The target is a tRNA-specific 2-thiouridylase MnmA-like central domain-containing protein from Cloacibacterium.

Target sequence: MNQKGQIVEILSSSLIYKSDILSNLSTETDFLSASQKRQYSLFDGILVGEHEGWTNFRLGQRKGINVGGKKKPLYVIGINKKENRIFVGEGIDHPGLFIKVVAIDKNEGLVYTNISTLENNTPVEVKIELENQTFIALFFEFKNYIFLKFDQLFRIDLFNHKLSIHYKNTMLLNIFIP

Starting antibody Fv, with VH and VL each numbered sequentially: VH: QVQLTESGPGLVAPSQSLSITCTVSGFLLFPFDIHWVRQPPGKGLEWLVVIDTGENNVYNSALKSRLSISKDNSKSQVFLKMNSLQTDDTAMYYCARGWSLMYWGQGTTLTVSS VL: DIELTQSPATLSVTPGDSVSLSCRASQSVNKLLHWYQQKSHESPRLLIKYKDTQNSGIPSRFSGSGSGTDFTLSINSVETEDFGMYFCQQNFNDPYTFGGGTKLEIK

Folding the sequences together gives this model.
């Protein structure tokens, strides 16, 4: 494989992680920047190594990051497919590993048609495959995305599974988040 | 068991500073926002401050010049500091977790008296 | 800041009565209004979240209603254990705010 790319480390102290207080997100761009679709750039971090291709990596992944000299394990916190870059953070508590907002791209084959009847800020139940817990999120719909805003942080790799959204015991959406 | 426990000095003289600690157990502190709320004797609840997961803090506007909040995720502790104490800062001080403040500590009493 | 005004300040009732407690917000808080009970010498207890959803373990005699700026906590057939303070709280905008409380006391 000759598709070498850069590994960029984002420090946990980065200003990227200065988030608004929970109730201050208002635009689709605000929600995206708080979600797993947050974009990192080369200028957000420090070049620390190379990789053999972005296709070998998933968000939250620890294995296969060949960068020495760190006190704690590195984790994949972002992937830029176009630039063939991966972004990593040091330690299991790195803020890039966690989100309060899940973005669902409306162009990814939504299963149900009734989702557009909910008002923004409506509390919904979220069930995640392989999790026994039901979570409460606030629902938001914009032009291109649906967002689920939670009152706690979740690991970004928790959402590598199916999830379903329920309102008053009715399933409104069942989807994989890529 | 989700549990929050406040600890503090109990009695403090006017003009001194307060430092109280919320120690959490039964959950990792890191993913959650922690709030402080106080209640003067015989009065209602007054929200003071939240520390969010990124340490972006929001303060009660009347008190923000005297308040600061910090945390140590490795010790599972949140620290509230208040300067320039006066007798009307006498209250029960609670820490609580979540948007709907589902989980509350038992509270710690602060008396500001000479 | 969003002000929450609770009324009445005090309700004196006999066990078995049904009562309604009011919370009015200075601007819309959508559905993000919560109700707490506080008995003497205890921490507050969450009763109703998101205007109308009972918290786990709360007796069915407690219910919430309303939207926007006007919210009601209803207690059907008050029991002796229900006497105490009741507070509403909003988390729609920062900072979070509480109402001044309603005292439910025995007549």
């Amino acid at each position: 494989m000759n598709q070498k790319g850069q590994i960029v480390e984002i420090l946990s102290s980065s200003l990227i992680y200065k988030s608004d207080i929970l109730s201050n997100l208002s635009t689709e761009t605000d929600f995206l920047s708080a979600s797993q679709k947050r974009q990192y750039s080369l200028f957000d971090g420090i070049l620390v190594g190379e990789h053999e291709g972005w296709t070998n990596f998933r968000l939250g992944q620890r294995k296969g990051i060949n960068v020495g000299g760190k006190k704690k394990p590195l984790y994949v916190i972002g992937i830029n497919k176009k630039e063939n870059r991966i972004f990593v953070g040091e330690g299991i508590d790195h803020p890039g590993l966690f989100i309060k907002v899940v973005a669902i791209d409306k162009n990814e084959g939504l299963v149900y048609t009734n989702i557009s009847t909910l008002e923004n800020n409506t509390p919904v139940e979220v069930k995640i495959e392989l999790e026994n817990q039901t979570f409460i999120a606030l629902f938001f719909e914009f032009k291109n995305y649906i967002f689920l805003k939670f009152d706690q942080l979740f690991r970004i790799d928790l959402f590598n599974h199916k999830l379903s959204i329920h309102y008053k015991n009715t399933m409104l959406l069942n989807i994989f988040i890529p | 068991q989700v549990q929050l426990t406040e600890s503090g000095p109990g009695l403090v003289a006017p003009s001194q500073s307060l430092s109280i600690t919320c120690t959490v157990s039964g959950f990792l502190l890191f993913p959650f926002d922690i709030h402080w709320v106080r209640q003067p004797p015989g009065k209602g609840l007054e929200w003071l401050v939240v520390i969010d997961t990124g340490e972006n803090n929001v303060y009660n506007s009347a008190l923000k010049s005297r308040l600061s909040i910090s945390k140590d995720n490795s010790k599972s502790q949140v620290f509230l500091k208040m300067n320039s104490l006066q007798t009307d800062d006498t209250a029960m001080y609670y820490c609580a977790r979540g948007w709907s403040l589902m989980y509350w500590g038992q509270g710690t009493t602060l008396t500001v008296s000479s | 800041d969003i002000e929450l005004t609770q009324s009445p300040a005090t309700l004196s009732v006999t066990p078995g009565d049904s009562v309604s407690l009011s919370c009015r917000a200075s601007q819309s808080v959508n559905k993000l209004l919560h109700w707490y009970q506080q008995k003497s010498h205890e921490s507050p207890r969450l009763l109703i979240k998101y205007k109308d959803t009972q918290n786990s373990g709360i007796p069915s005699r407690f219910s919430g209603s309303g939207s926007g700026t006007d919210f009601t906590l209803s207690i059907n057939s008050v029991e002796t254990e229900d006497f105490g303070m009741y507070f509403c709280q909003q988390n729609f905008n920062d900072p979070y705010t509480f109402g001044g409380g309603t005292k439910l006391e025995i007549k």

Every structure and every effect on binding described here is a computational judgment drawn from a predicted complex, and none was measured.

The first step, VH Phe30→Leu/VL Asn30→Tyr, sharply reduced predicted binding. VH Phe30, in CDR-H1, had rested against target Phe98 and Leu153, while VL Asn30, in CDR-L1, only grazed target Asn120 and Asn121. The variant could not be placed on the target with confidence. Losing an aromatic ring from a hydrophobic patch may have hurt, as may adding a bulky one at a polar edge, but the two effects could not be separated.

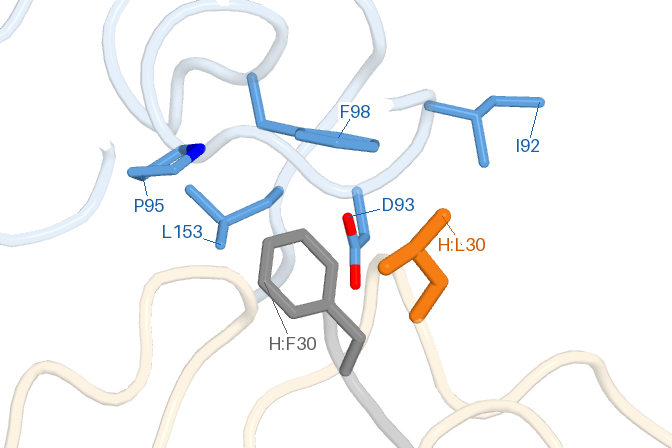
VH Phe30→Leu near target Phe98 and Leu153, with the old side chain in gray, the new one in orange and target residues in blue. In every panel, a dashed line is a polar contact in that particular model; the discussion ignores those that don't recur across predictions.

VH Trp99→His, in CDR-H3, was predicted to be highly deleterious. The tryptophan had spread across target Leu22, Leu138, Lys149, Phe150 and Asp151, and with histidine there was no reliable binding pose. The smaller, more polar ring probably gave up much of that packing without offering anything in return.

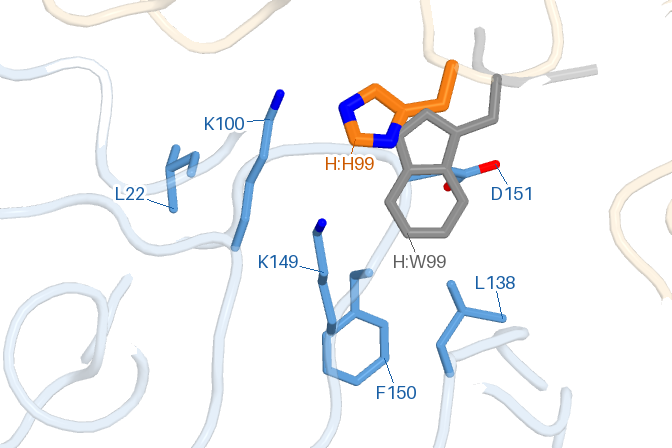
VH Trp99→His with target Leu22, Leu138, Lys149, Phe150 and Asp151.

Next door, VH Gly98→Ala was also expected to make a much weaker binder. Gly98 had only brushed target Asp151, yet adding a methyl group left the complex without a dependable pose. So light a contact does not explain the loss. Glycine can adopt backbone angles that other residues resist, and CDR-H3 may have relied on that freedom.

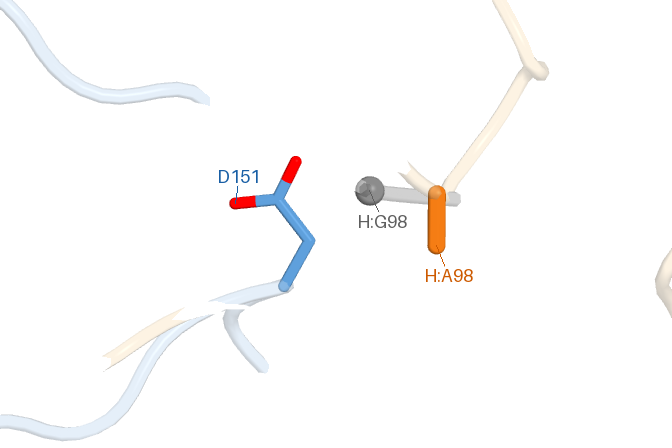
VH Gly98→Ala beside target Asp151.

With VL Asn30→Lys alone, predicted binding improved. The asparagine had skimmed target Asn120 and Asn121, whereas the lysine skimmed Glu119 and Asn120, and neighboring VL Lys31 gained packing against target Pro123. A flexible, positive side chain plausibly suited a loop carrying a glutamate, although Lys30 formed no salt bridge of its own. This design became the baseline.

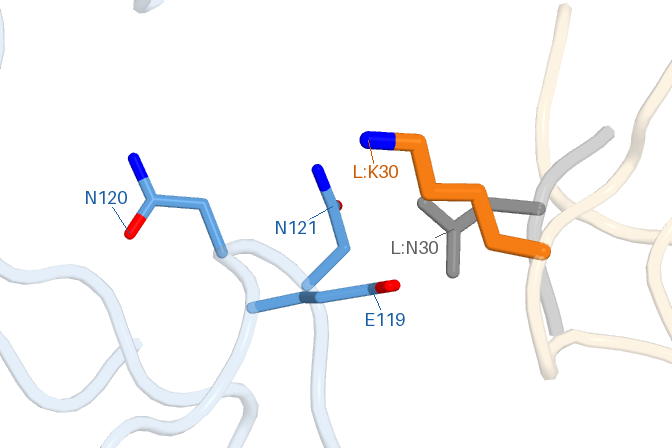
VL Asn30→Lys near target Glu119, Asn120 and Asn121.

The next step, VH Thr53→His/VL Tyr50→Lys, was predicted to be very harmful. VH Thr53, in CDR-H2, had sat against target Lys100 and Leu153, and VL Tyr50, in CDR-L2, had covered target Pro123 and Ile136. No trustworthy pose emerged for the variant. Histidine may have been too large for the threonine's space, and lysine may have been a poor cover for two nonpolar strand residues. Either substitution, or both, could have been responsible.

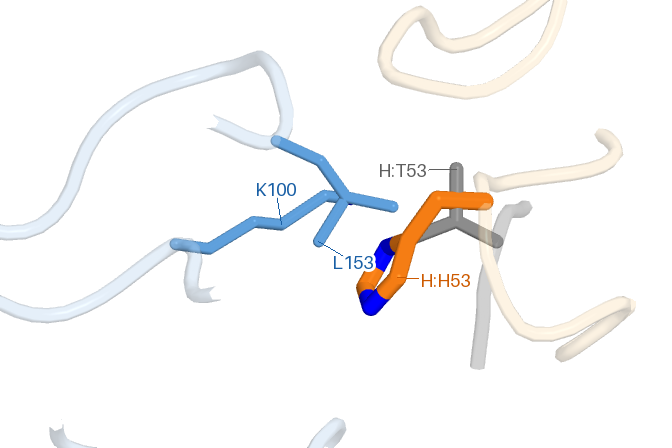
VH Thr53→His, with the variant laid onto the earlier design's pose, near target Lys100 and Leu153.

Predicted binding fell steeply with VL Leu32→Phe. This CDR-L1 leucine had packed against target Leu138, and the phenylalanine variant had no convincing placement. Both side chains are hydrophobic, so the likelier problem was shape, with a broad, rigid ring fitting less easily than branched leucine.

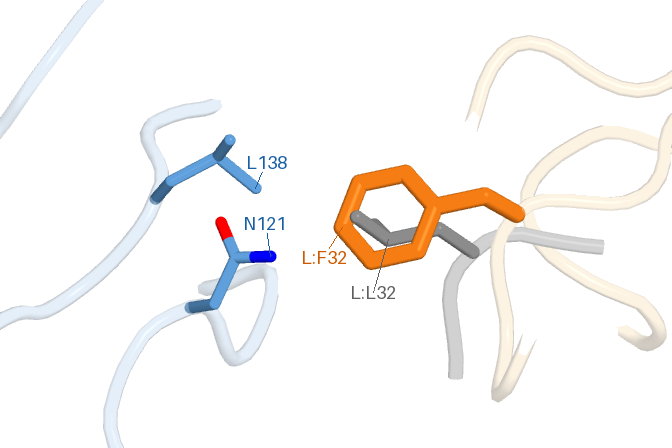
VL Leu32→Phe with target Asn121 and Leu138.

VH Phe30→Trp/VH Trp99→Lys was likewise expected to bind far more weakly. In the baseline, Phe30 lay on target Phe98 and Leu153, and Trp99 on target Leu138, Lys149, Phe150 and Asp151. The variant's pose was too uncertain to read new contacts from. It enlarged one ring and replaced the other with a positive charge close to target Lys149, and neither change could be blamed individually.

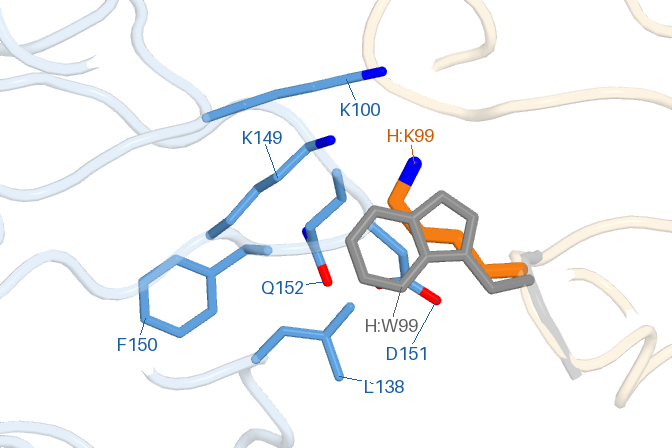
VH Trp99→Lys, with the variant laid onto the earlier design's pose, near target Lys100, Leu138, Lys149, Phe150 and Asp151.

VL Asp52→Trp, in CDR-L2, was predicted to be strongly deleterious. The aspartate had formed a salt bridge with target Lys168, and with tryptophan the complex could no longer be modelled confidently. The substitution removed the negative charge and added considerable bulk, either of which could have unsettled this contact.

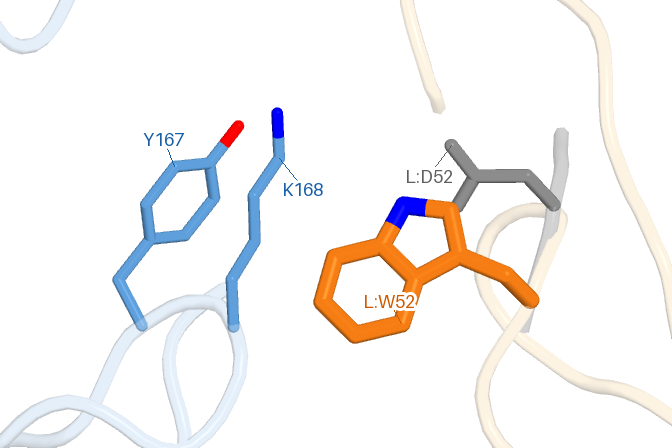
VL Asp52→Trp near target Tyr167 and Lys168.

VH Pro31→Lys was predicted to be beneficial, and it joined VL Lys30 in the baseline. Before and after, this CDR-H1 position packed on target Leu153 and made a backbone-to-backbone hydrogen bond with it, so the contacts did not account for the gain. A backbone bond can survive a change of side chain, and lysine's long aliphatic stem can lie against leucine much as a proline ring does. Releasing proline's constraint may have let the loop settle better.

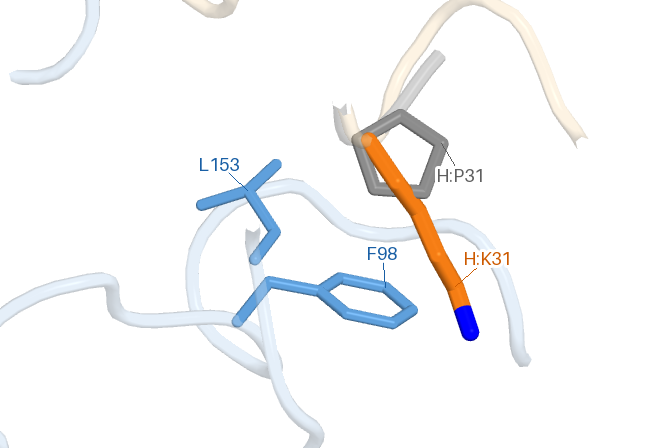
VH Pro31→Lys with target Phe98 and Leu153.

Tried again on this baseline, VL Leu32→Phe reduced predicted binding, though less drastically than before. This time there was a readable pose, in which the ring kept the contact with target Leu138 and also reached Asn121. VH Lys31 gained packing on target Phe98 and VL Lys31 gained a hydrogen bond to target Tyr167, but the salt bridge from VL Asp52 to target Lys168 disappeared. The larger side chain may have shifted the light chain, gaining contacts at the expense of a more useful one.

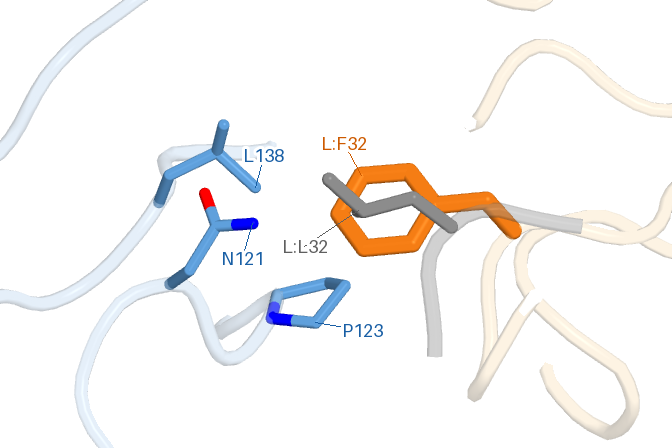
VL Leu32→Phe with target Asn121, Pro123 and Leu138.

VH Trp99→Glu left predicted binding essentially unchanged. Where tryptophan had touched target Leu138, Lys149, Phe150 and Asp151, glutamate touched only Asp151. VL Tyr50 picked up target Leu138 as VL Leu32 lost it, and VH Thr53 lost a hydrogen bond to target Lys100.

Those contacts did not explain why the substitution was tolerated. A negative charge near target Lys100 and Lys149 might have offset the lost packing in a way that histidine or lysine could not, but no new salt bridge appeared, and those residues had been tried on earlier baselines. Trp99 was kept.

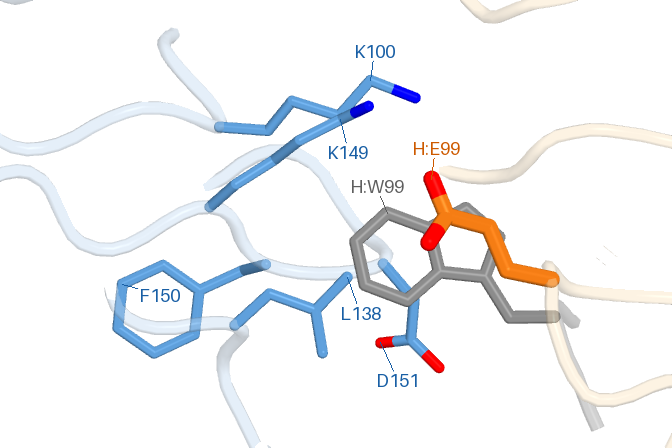
VH Trp99→Glu near target Lys100, Leu138, Lys149, Phe150 and Asp151.

VH Gly98→Lys was expected to give a weaker binder. Like the glycine, the lysine made only glancing contact with target Asp151, and the opposite charges did not form a salt bridge. Since small alanine had also fared poorly here, a backbone preference for glycine seemed a better explanation than side-chain size or charge.

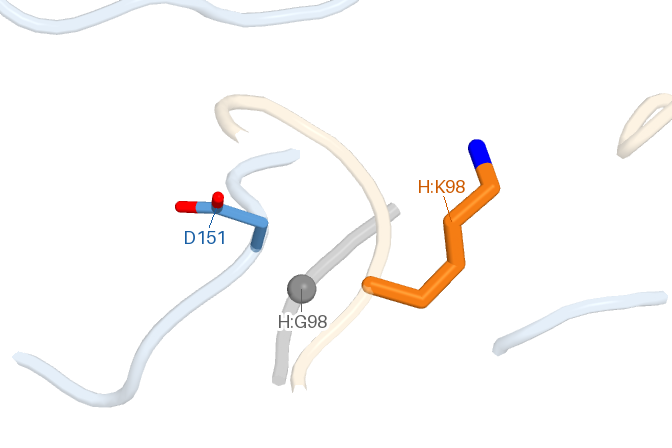
VH Gly98→Lys beside target Asp151.

The pair VH Asp52→Asn/VL Pro95→Ala was predicted to be helpful, and both substitutions entered the baseline. VH Asp52, in CDR-H2, had packed on target Leu22, but the asparagine held no consistent contact. VL position 95, in CDR-L3, had none as either proline or alanine. The new interaction came from its neighbor, VL Asp94, which formed a salt bridge with target Lys149. Removing the proline may have let that aspartate turn toward the lysine, or removing a charge beside a leucine may have helped. Neither substitution was tested alone.

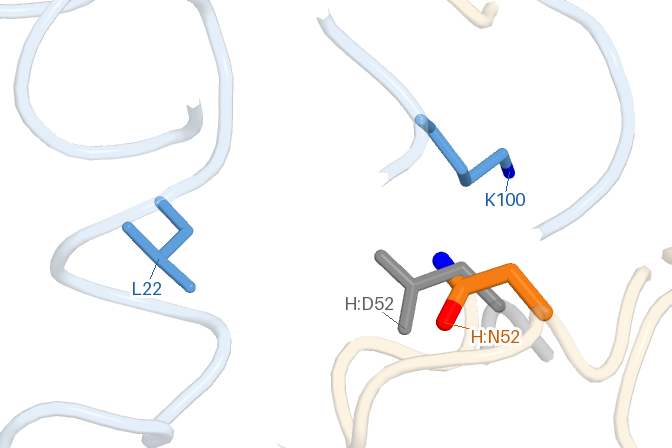
VH Asp52→Asn near target Leu22 and Lys100.

VL Leu32→Gly greatly reduced predicted binding. Without a side chain, the position lost its hold on target Leu138. VL Tyr50 took up contact with Leu138 but let go of target Ile136, VL Lys30 lost its packing on target Asn121, and the salt bridge between VL Asp94 and target Lys149 broke. Together with the phenylalanine results, this suggested that leucine was the right size to fill the space and keep the nearby loops in position.

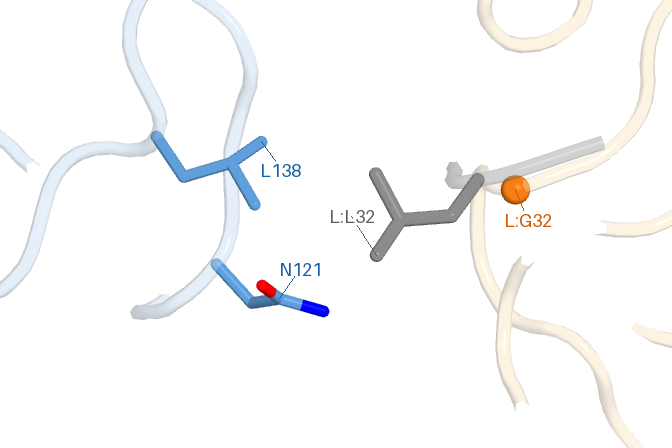
VL Leu32→Gly with target Asn121 and Leu138.

The best design overall therefore carried VH Pro31→Lys/VH Asp52→Asn/VL Asn30→Lys/VL Pro95→Ala. It had a confidently modelled interface and was expected to be a much stronger binder than the starting Fv.

Final sequence: VH: QVQLTESGPGLVAPSQSLSITCTVSGFLLFKFDIHWVRQPPGKGLEWLVVINTGENNVYNSALKSRLSISKDNSKSQVFLKMNSLQTDDTAMYYCARGWSLMYWGQGTTLTVSS VL: DIELTQSPATLSVTPGDSVSLSCRASQSVKKLLHWYQQKSHESPRLLIKYKDTQNSGIPSRFSGSGSGTDFTLSINSVETEDFGMYFCQQNFNDAYTFGGGTKLEIK

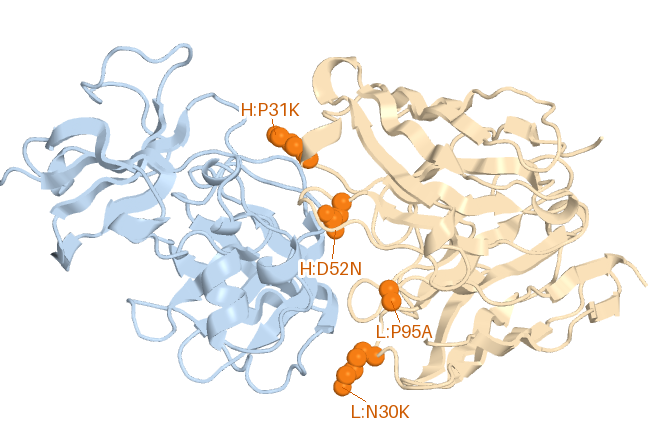
The whole final complex, with the target in pale blue, the binder in pale orange and the side chains that differ from the start as orange spheres.

For this target, the predictions favored hydrophobic packing of the right size, flanked by complementary charges. On VL, that meant a medium-sized aliphatic Leu32 against target Leu138, with aromatic Tyr50 over target Pro123 and Ile136. Acidic VL Asp52 and Asp94 paired with target Lys168 and Lys149, while basic VL Lys30 and Lys31 lay by the target's Glu119 loop, with Lys31 making the salt bridge.

On VH, Phe30 met target Phe98, Lys31 held target Leu153 through packing and a backbone hydrogen bond, Asp33 paired with target Lys100, and small, polar Thr53 contacted both Lys100 and Leu153. Trp99 covered target Leu138 and Lys149 through Asp151, although glutamate there was predicted to be neutral. The preference for VH Phe30, VH Thr53 and VL Tyr50 was less certain, because each was changed only in combination, and VH Asn52 and VL Ala95 were supported only as a pair.

The predictions argued against adding a side chain at VH Gly98, putting histidine at VH 99, trading VL Asp52 for a bulky uncharged residue, or making VL Leu32 either larger or much smaller.